# Side-chain swaps in a minibinder against a polyketide cyclase

The target was a polyketide cyclase from Pseudomonadota, possibly a single domain of the protein.

Target sequence: MTEYRLLTIWRIEAPLEAVYAAIHDSPRWPDWWPGVQKVELVSTGDADGVNSVLRYFLHGRLPYRMAFEVRATRIEKCVAIEGSVQGDLAGIGRWRFSRQGEVSIVEYEWHVLGTRWWMKLIAPFARPMFIRNHGIVMRQGAEGLARRLGAPLVSQENIDLMAEA

The starting design was a helical minibinder of 71 residues: NAAAYYQLAMAIMQAQASPNPAEVYEEAFRRAREEGFDSESVRRLRSRLEELAESDPEARQFLDVLDRFEQ

Predicted structure:
């Protein structure tokens, strides 16, 4: 089974517009997000940015560079950014934005499957390695964003939605 | 054993960026056997790999290395 359903929650004591703007501007992620090697614009979308395609190159702790493209399917300022994923991974990514008092809440759902033969081969015993690597990259993002905004990181969580309780 | 599977997974990932994946695979199998990768584990891996190789040339390359190494 090469399917992953992962949920990340960041709580950052910073203005929601600033948090949203940093996440929306993904070509600049490498400036503050250590796990993101590069983000390239492949094609522009409509006036709202929907149907834009960007290519992401990620590097975590594993000796393989993860590369995939995301086509934006929904962009609502300070509410949501969603996209379809193709490449080394296939599926969807969903960002949700909200506030609770002085704290901005970012939720990121990552529902993907590995498309490469070797991912399918090793998945039965390498699944924990991939999940741990994802968590490291997302923690780096939370810490990097908080540092970039000069704001406290209140909490960071990574949840495997497929794990049994 | 878990250490053997870990070494094999890491080597397979490293091979994806290697100009000489066959050499990386051969070394990975050698190390996995040293860590106790037994005959039953090899048979299960081969069975799964044969399924993948039906439609993927890179999986076929890995299977060819396994075949040579087992001889």
């Amino acid at each position: 089974m090469t399917e992953y359903r992962l949920l990340t929650i960041w709580r950052i004591e910073a203005p929601l517009e600033a948090v949203y703007a940093a996440i929306h501007d993904s070509p600049r992620w490498p400036d503050w997000w250590p796990g993101v090697q590069k983000v390239e614009l492949v094609s522009t979308g409509d006036a709202d940015g929907v149907n834009s395609v960007l290519r992401y190159f990620l590097h975590g702790r594993l000796p393989y560079r993860m590369a995939f493209e995301v086509r934006a399917t929904r962009i609502e300022k300070c509410v949501a950014i969603e996209g379809s994923v193709q490449g080394d991974l296939a599926g969807i990514g969903r960002w949700r934005f909200s506030r609770q008092g002085e704290v901005s809440i970012v939720e990121y759902e990552w529902h993907v499957l590995g498309t490469r033969w070797w991912m399918k081969l090793i998945a039965p015993f390498a699944r924990p390695m991939f999940i741990r690597n994802h968590g490291i990259v997302m923690r780096q993002g939370a810490e990097g964003l908080a540092r970039r905004l000069g704001a406290p990181l209140v909490s960071q969580e990574n949840i495997d939605l497929m794990a049994e309780a | 054993n878990a250490a053997a599977y870990y070494q094999l997974a890491m080597a397979i990932m490293q091979a994806q960026a290697s100009p000489n994946p066959a050499e990386v695979y051969e070394e990975a199998f050698r190390r996995a056997r040293e860590e106790g990768f037994d005959s039953e584990s090899v048979r299960r891996l081969r069975s799964r790999l044969e399924e993948l190789a039906e439609s993927d040339p890179e999986a076929r390359q890995f299977l060819d290395v396994l075949d040579r190494f087992e001889q």

The target site was largely hydrophobic. Its helices supplied Trp117, Trp118, Lys120, Leu121, Ile122, Ala126, Met129 and Phe130, and its loops supplied Leu62, Pro63, Tyr64, Arg65 and Phe125.

All structures and binding outcomes here were predicted by computation, and none was measured. Each design was built from the best design so far and compared with it. Swapped residues always belong to the binder, and the partners they touch belong to the target.

## 1. Tyr5Trp + Ala17Gln

In helix 1, Tyr5 lay against Phe125, while Ala17 had no steady partner. The new design was expected to be a much stronger binder, and both swaps were kept. Trp5 still met Phe125, and Gln17 reached Tyr64 and Arg65, hydrogen-bonding to the Arg65 backbone. A broader ring, a new polar anchor or both probably outweighed losses elsewhere, including binder Glu58's salt bridge to target Arg116.

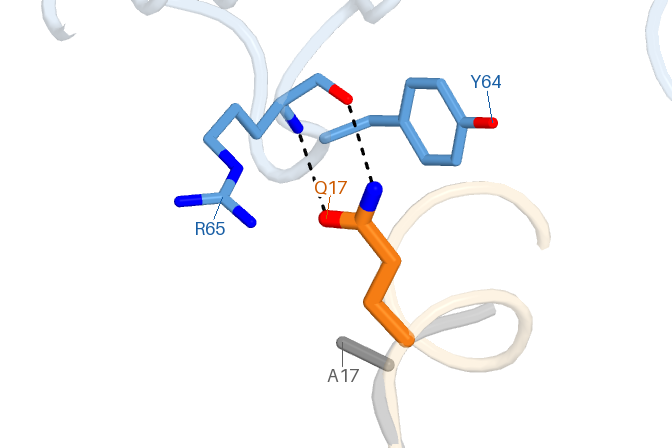
Ala17Gln beside target Tyr64 and Arg65, with the old side chain gray, the new one orange and target residues blue. These views use one predicted model apiece and draw its polar contacts as dashes; the text counts only contacts that most of the models share.

## 2. Met13Ser + Leu49Arg

Met13 in helix 1 nestled among Leu62, Pro63, Trp118, Ile122 and Phe130, and Leu49 in helix 3 touched Leu121. A much weaker binder was predicted, and the complex could not be modelled reliably. Serine probably left a hydrophobic pocket empty, while arginine brought charge to a greasy surface.

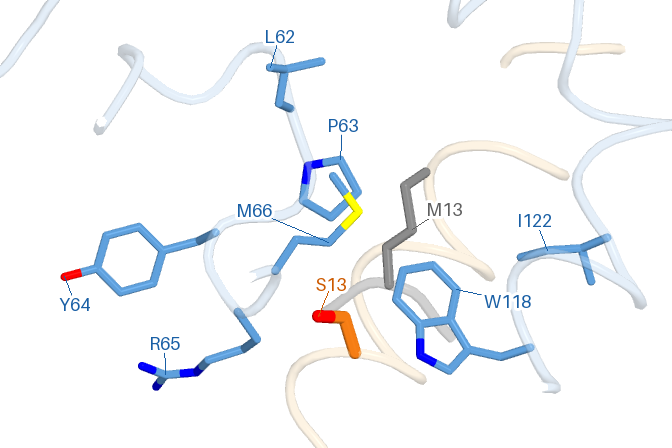
Met13Ser with nearby target residues, including Leu62, Pro63, Trp118 and Ile122.

## 3. Glu58Asp

Glu58 in helix 4 rested against Trp117. Expected binding was essentially unchanged, so glutamate stayed. Aspartate kept the contact, suggesting that the extra length mattered little.

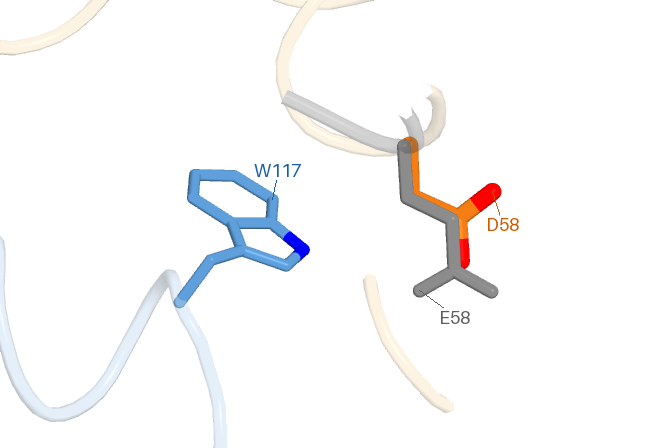
Glu58Asp beside target Trp117.

## 4. Trp5Val + Leu49Met

Trp5 covered Phe125, and Leu49 met Leu121. This pair was expected to make a far weaker binder. Val5 still touched Phe125, and Met49 added Trp117 to its partners. Valine may have covered the ring poorly, or methionine may have crowded the interface.

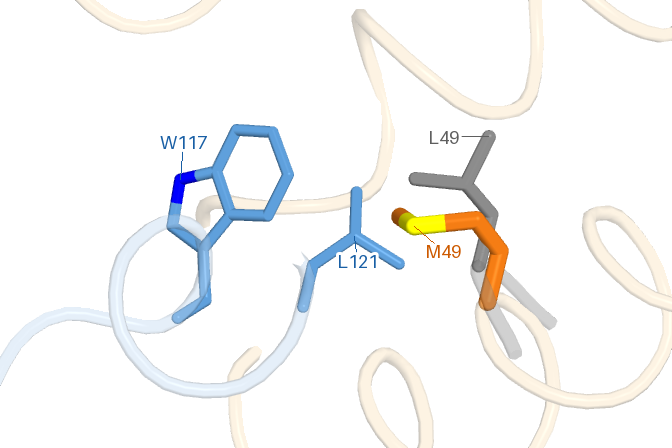
Leu49Met near target Trp117 and Leu121.

## 5. Ala28Gly

Ala28 in helix 2 made no lasting contact with the target. The glycine version was expected to be a stronger binder and became the best design so far. Gly28 had no partner either, although binder Gln14 regained a contact with Pro63. The contacts did not clearly explain the gain.

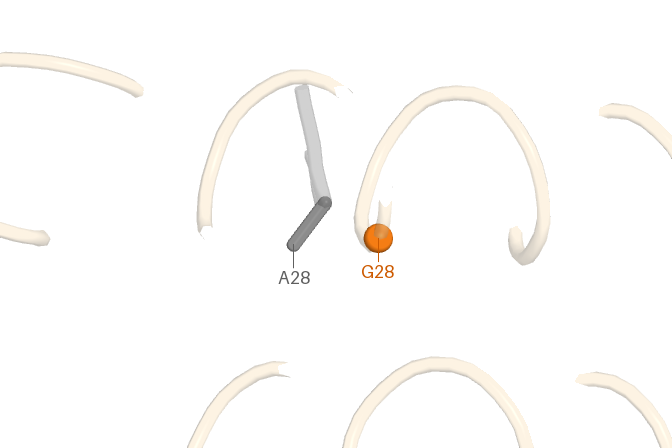
Ala28Gly, with no target residue close enough to draw.

## 6. Met10Gly + Ile12Met

Along helix 1, Met10 bridged Pro63 and Met129, while Ile12 touched Trp118 and Ile122. The prediction was for a much weaker binder, with no dependable placement on the target. Glycine removed a hydrophobic side chain and may have loosened the helix, though methionine could also have fitted position 12 badly.

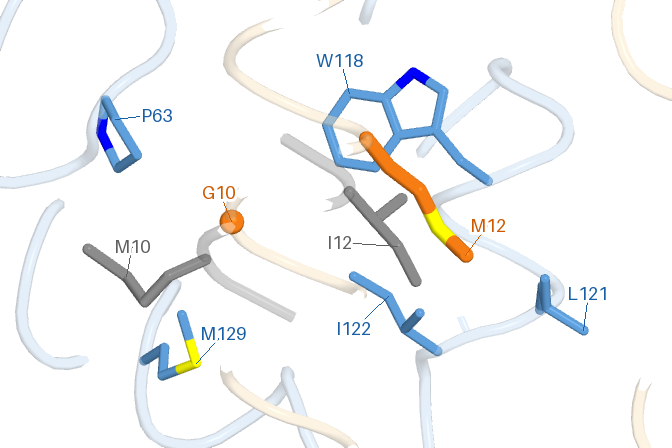
Met10Gly + Ile12Met near target Pro63, Trp118, Leu121, Ile122 and Met129.

## 7. Ala9Val + Leu52Phe

Ala9 in helix 1 sat against Ile122, and Leu52 in helix 3 against Trp117 and Leu121. The enlarged pair was expected to give a weaker binder. Val9 added Phe125 and Met129, and Phe52 added Lys120, but binder Gln17's hydrogen bond moved from the backbone of Arg65 to that of Pro63. Extra bulk may have nudged helix 1 out of position.

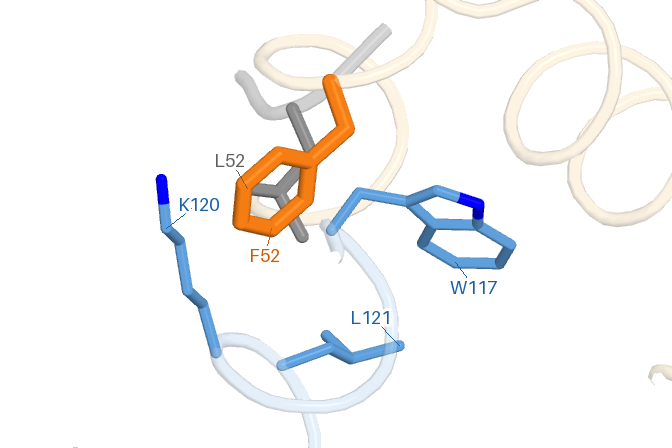
Leu52Phe beside target Trp117, Lys120 and Leu121.

## 8. Leu49Ala + Asp56Asn

Leu49 contacted Leu121, and Asp56, in the loop after helix 3, contacted Trp117. A stronger binder was expected, and both swaps were carried forward. Ala49 only grazed Leu121, which binder Phe62 now reached, and Asn56 stayed on Trp117. Less bulk may have let the helices settle, or a neutral amide may have suited the indole ring better than a charge.

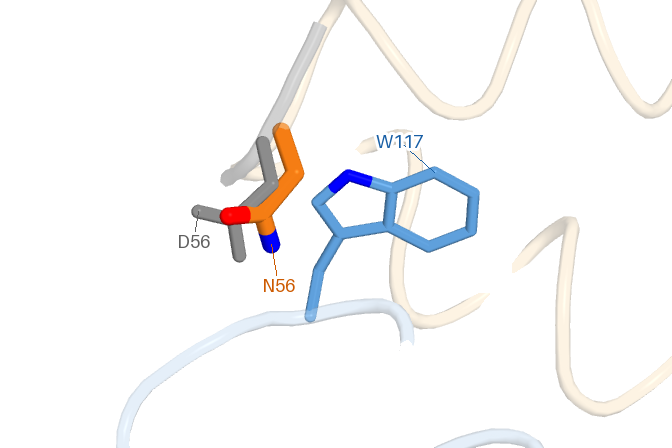
Asp56Asn beside target Trp117.

## 9. Ile12Ala + Ala49Pro

Ile12 leaned on Ile122, and Ala49 lay at the edge of Leu121. The result was expected to be a far weaker binder, and no trustworthy bound arrangement emerged. Alanine gave up hydrophobic surface, while proline, lacking a backbone NH, probably disrupted helix 3.

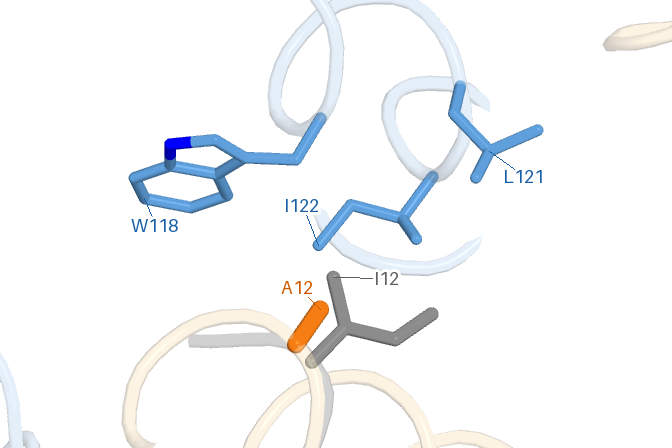
Ile12Ala near target Trp118, Leu121 and Ile122.

## 10. Gln17Lys + Phe62Tyr

Gln17 lay along Tyr64 and hydrogen-bonded to the Arg65 backbone, while Phe62 in helix 4 touched Trp117 and Leu121. Together the swaps made a much weaker predicted binder. Lys17 lost glutamine's partners and bonded to the Pro63 backbone instead, whereas Tyr62 kept its contacts. Plausible costs were a positive charge near target Arg65 and a hydroxyl in hydrophobic surroundings.

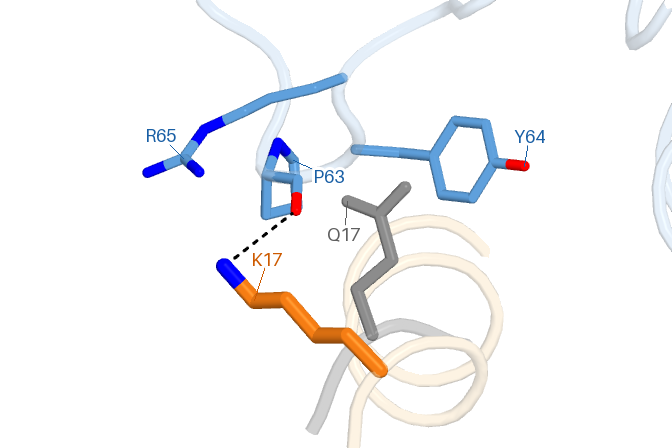
Gln17Lys near target Pro63, Tyr64 and Arg65.

## 11. Leu45Trp

Leu45 in helix 3 touched Leu121. With tryptophan, the design was expected to be a weaker binder. Trp45 reached Phe125 and hydrogen-bonded to the Leu121 backbone, but binder Leu52 lost Trp117. The large ring probably gained its contacts at the expense of the neighboring fit.

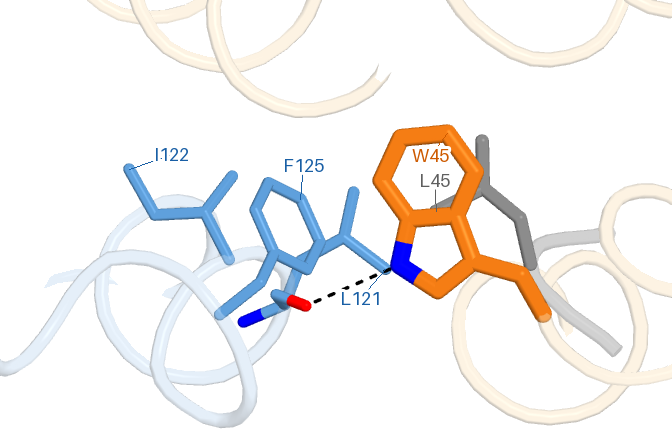
Leu45Trp near target Leu121, Ile122 and Phe125.

## 12. Gln14Arg

Gln14 in helix 1 lay against Pro63. The design was expected to be neither a stronger nor a weaker binder and was set aside. Arg14 kept the contact, perhaps because both side chains offered proline a nonpolar stem.

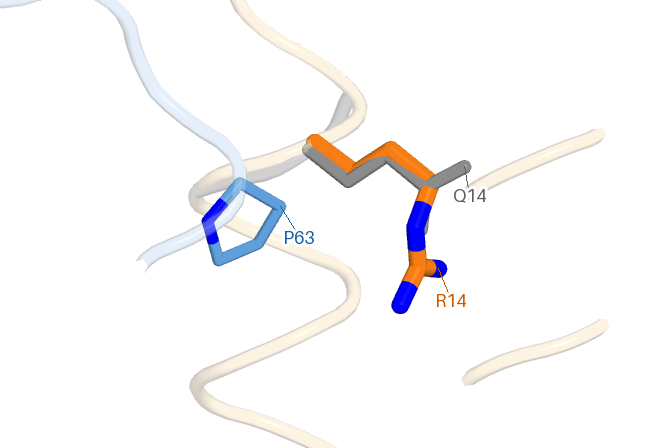
Gln14Arg beside target Pro63.

## 13. Tyr6Thr + Arg48Asp

Tyr6 in helix 1 met Met129, and Arg48 in helix 3 met Leu121. Predicted binding stayed about level, and neither swap was adopted. Thr6 retained Met129, while Asp48 only brushed Leu121. Unless the effects cancelled, neither the ring nor the positive charge seemed essential.

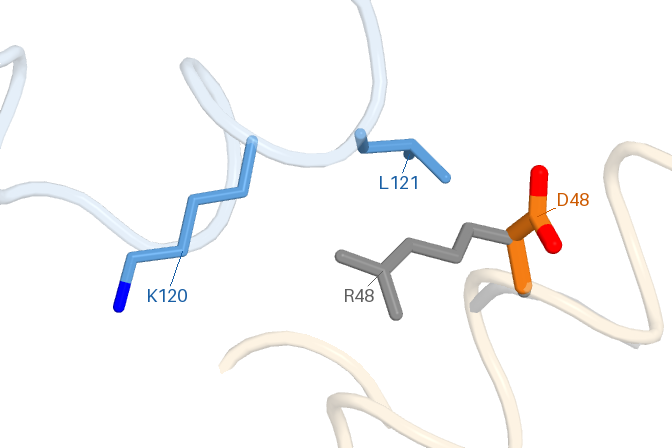
Arg48Asp near target Lys120 and Leu121.

## 14. Gln14Ser + Ala49Ile

Gln14 touched Pro63, and Ala49 scarcely reached Leu121. This combination was expected to be a weaker binder. Ser14 kept Pro63 and Ile49 engaged Leu121, but binder Ala9 lost Phe125 and Met129, and binder Asn56 traded Trp117 for a hydrogen bond to Lys120. Renewed bulk at position 49 may have shifted the binder, though serine could have shared the blame.

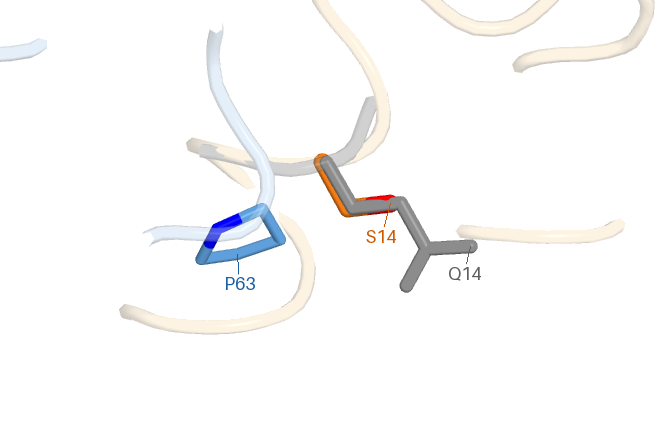
Gln14Ser beside target Pro63.

## 15. Leu52Phe

Leu52 now touched Trp117, Lys120 and Leu121. Alone, this swap was expected to give a comparable binder, and leucine remained. Phe52 had the same partners, so the ring apparently fitted. That pointed to Ala9Val as the trouble in design 7, although the surrounding sequence had since changed.

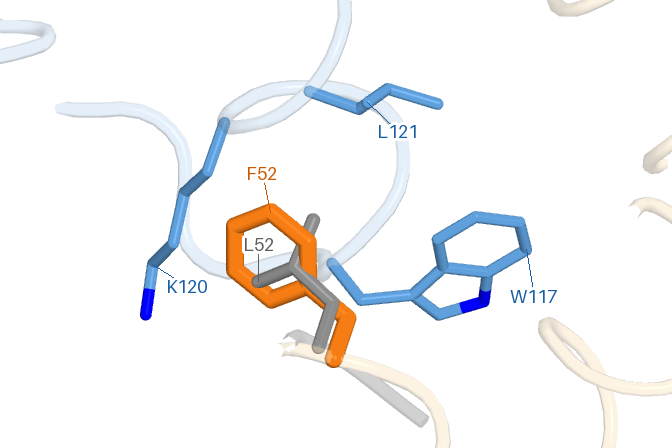
Leu52Phe against target Trp117, Lys120 and Leu121.

## 16. Leu45Trp + Glu58Ile

Leu45 rested on Leu121, and Glu58 on Trp117. A far weaker binder was expected from the pair. Trp45 again bonded to the Leu121 backbone, but Ile58 hardly reached Trp117, and binder Asn56 lost it. Since tryptophan alone had cost less, isoleucine probably added to the damage.

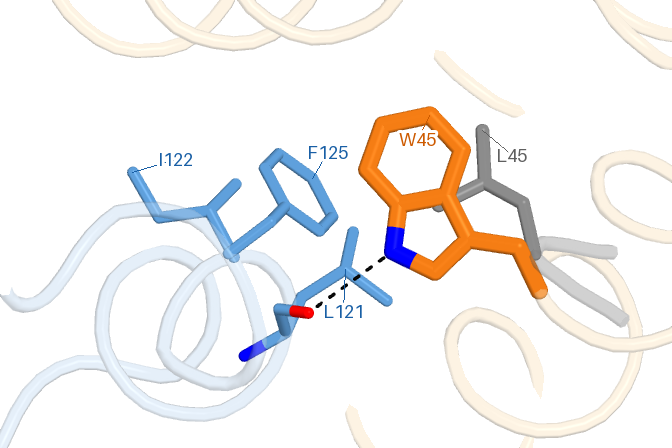
Leu45Trp with target Leu121, Ile122 and Phe125.

## 17. Leu45Ile

Leu45's partner was still Leu121. Its isomer was expected to be an equally good choice for binding, near enough that the design was not adopted. Ile45 preserved the contact, consistent with a position suited to a medium aliphatic side chain.

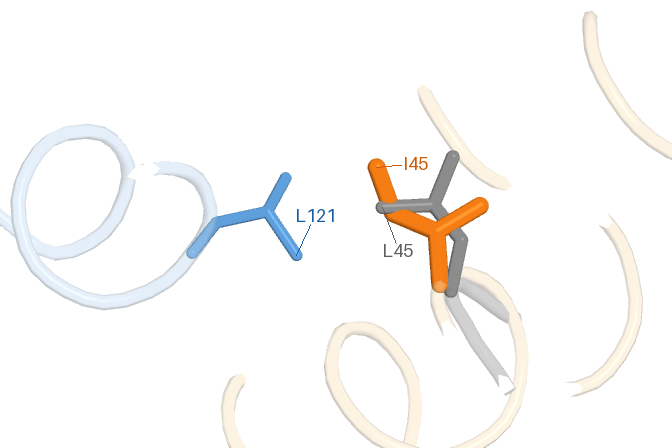
Leu45Ile beside target Leu121.

## 18. Tyr6Gln + Ile12Leu

Tyr6 contacted Met129, and Ile12 contacted Ile122. The design was expected to be a much weaker binder. Gln6 held Met129, but Leu12 moved to Trp117 and binder Ala9 lost Phe125. Because threonine had seemed tolerable at position 6, the altered branching at position 12 was the likelier cause.

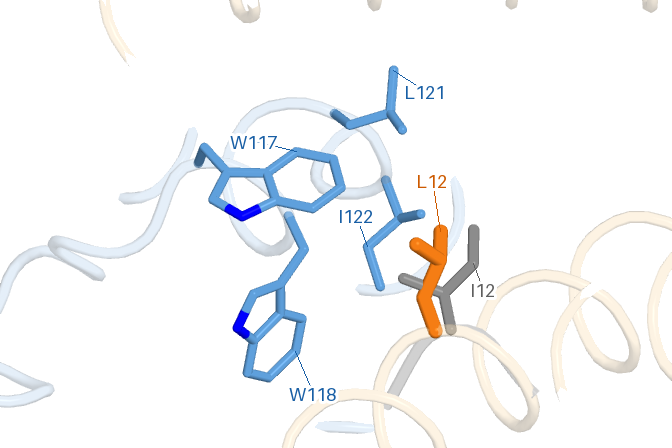
Ile12Leu near target Trp117, Trp118, Leu121 and Ile122.

## 19. Tyr6Trp + Ala59Met

Tyr6 lay against Met129, and Ala59 in helix 4 against Trp117. Enlarging both gave a weaker predicted binder. Each kept its partner, but binder Leu52 lost Trp117. Methionine may have crowded that ring, although its effect could not be separated from that of Trp6.

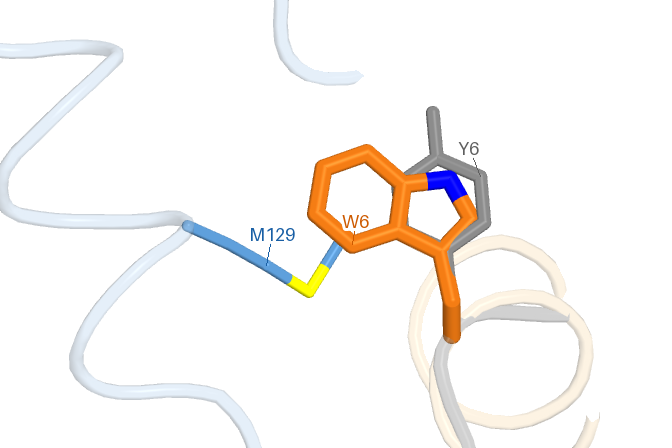
Tyr6Trp beside target Met129.

## What the predictions favored

Design 8 was the best overall, carrying Tyr5Trp + Ala17Gln + Ala28Gly + Leu49Ala + Asp56Asn. It had a confidently modelled interface and was expected to be a much stronger binder than the starting design.

Final sequence: NAAAWYQLAMAIMQAQQSPNPAEVYEEGFRRAREEGFDSESVRRLRSRAEELAESNPEARQFLDVLDRFEQ

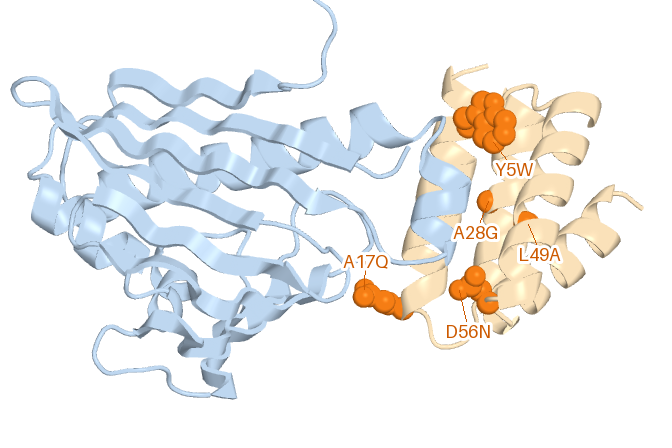
The whole final complex, with the target pale blue, the binder pale orange and side chains that differ from the start as orange spheres.

On binder helix 1, the predictions favored a large aromatic at position 5 for Phe125, a small Ala9, and hydrophobic Met10, Ile12 and Met13 across the patch formed by Pro63, Trp118, Ile122, Met129 and Phe130. Gln17 supplied a neutral hydrogen bond to the Arg65 backbone. Most of these preferences came from paired swaps and remained inferences.

Around target Trp117 and Leu121, they favored a medium aliphatic residue at binder position 45, leucine or phenylalanine at 52, small Ala49 and Ala59, neutral Asn56, and Phe62. Binder positions 14, 48 and 58 accepted some polar alternatives, and Gly28 helped without touching the target.

The changes to avoid were those that stripped hydrophobic side chains from helix 1, put proline in helix 3, or added bulk at positions 9, 45, 49 or 59. Extra contacts repeatedly came with weaker predicted binding, so a close fit appeared to matter more than side-chain size.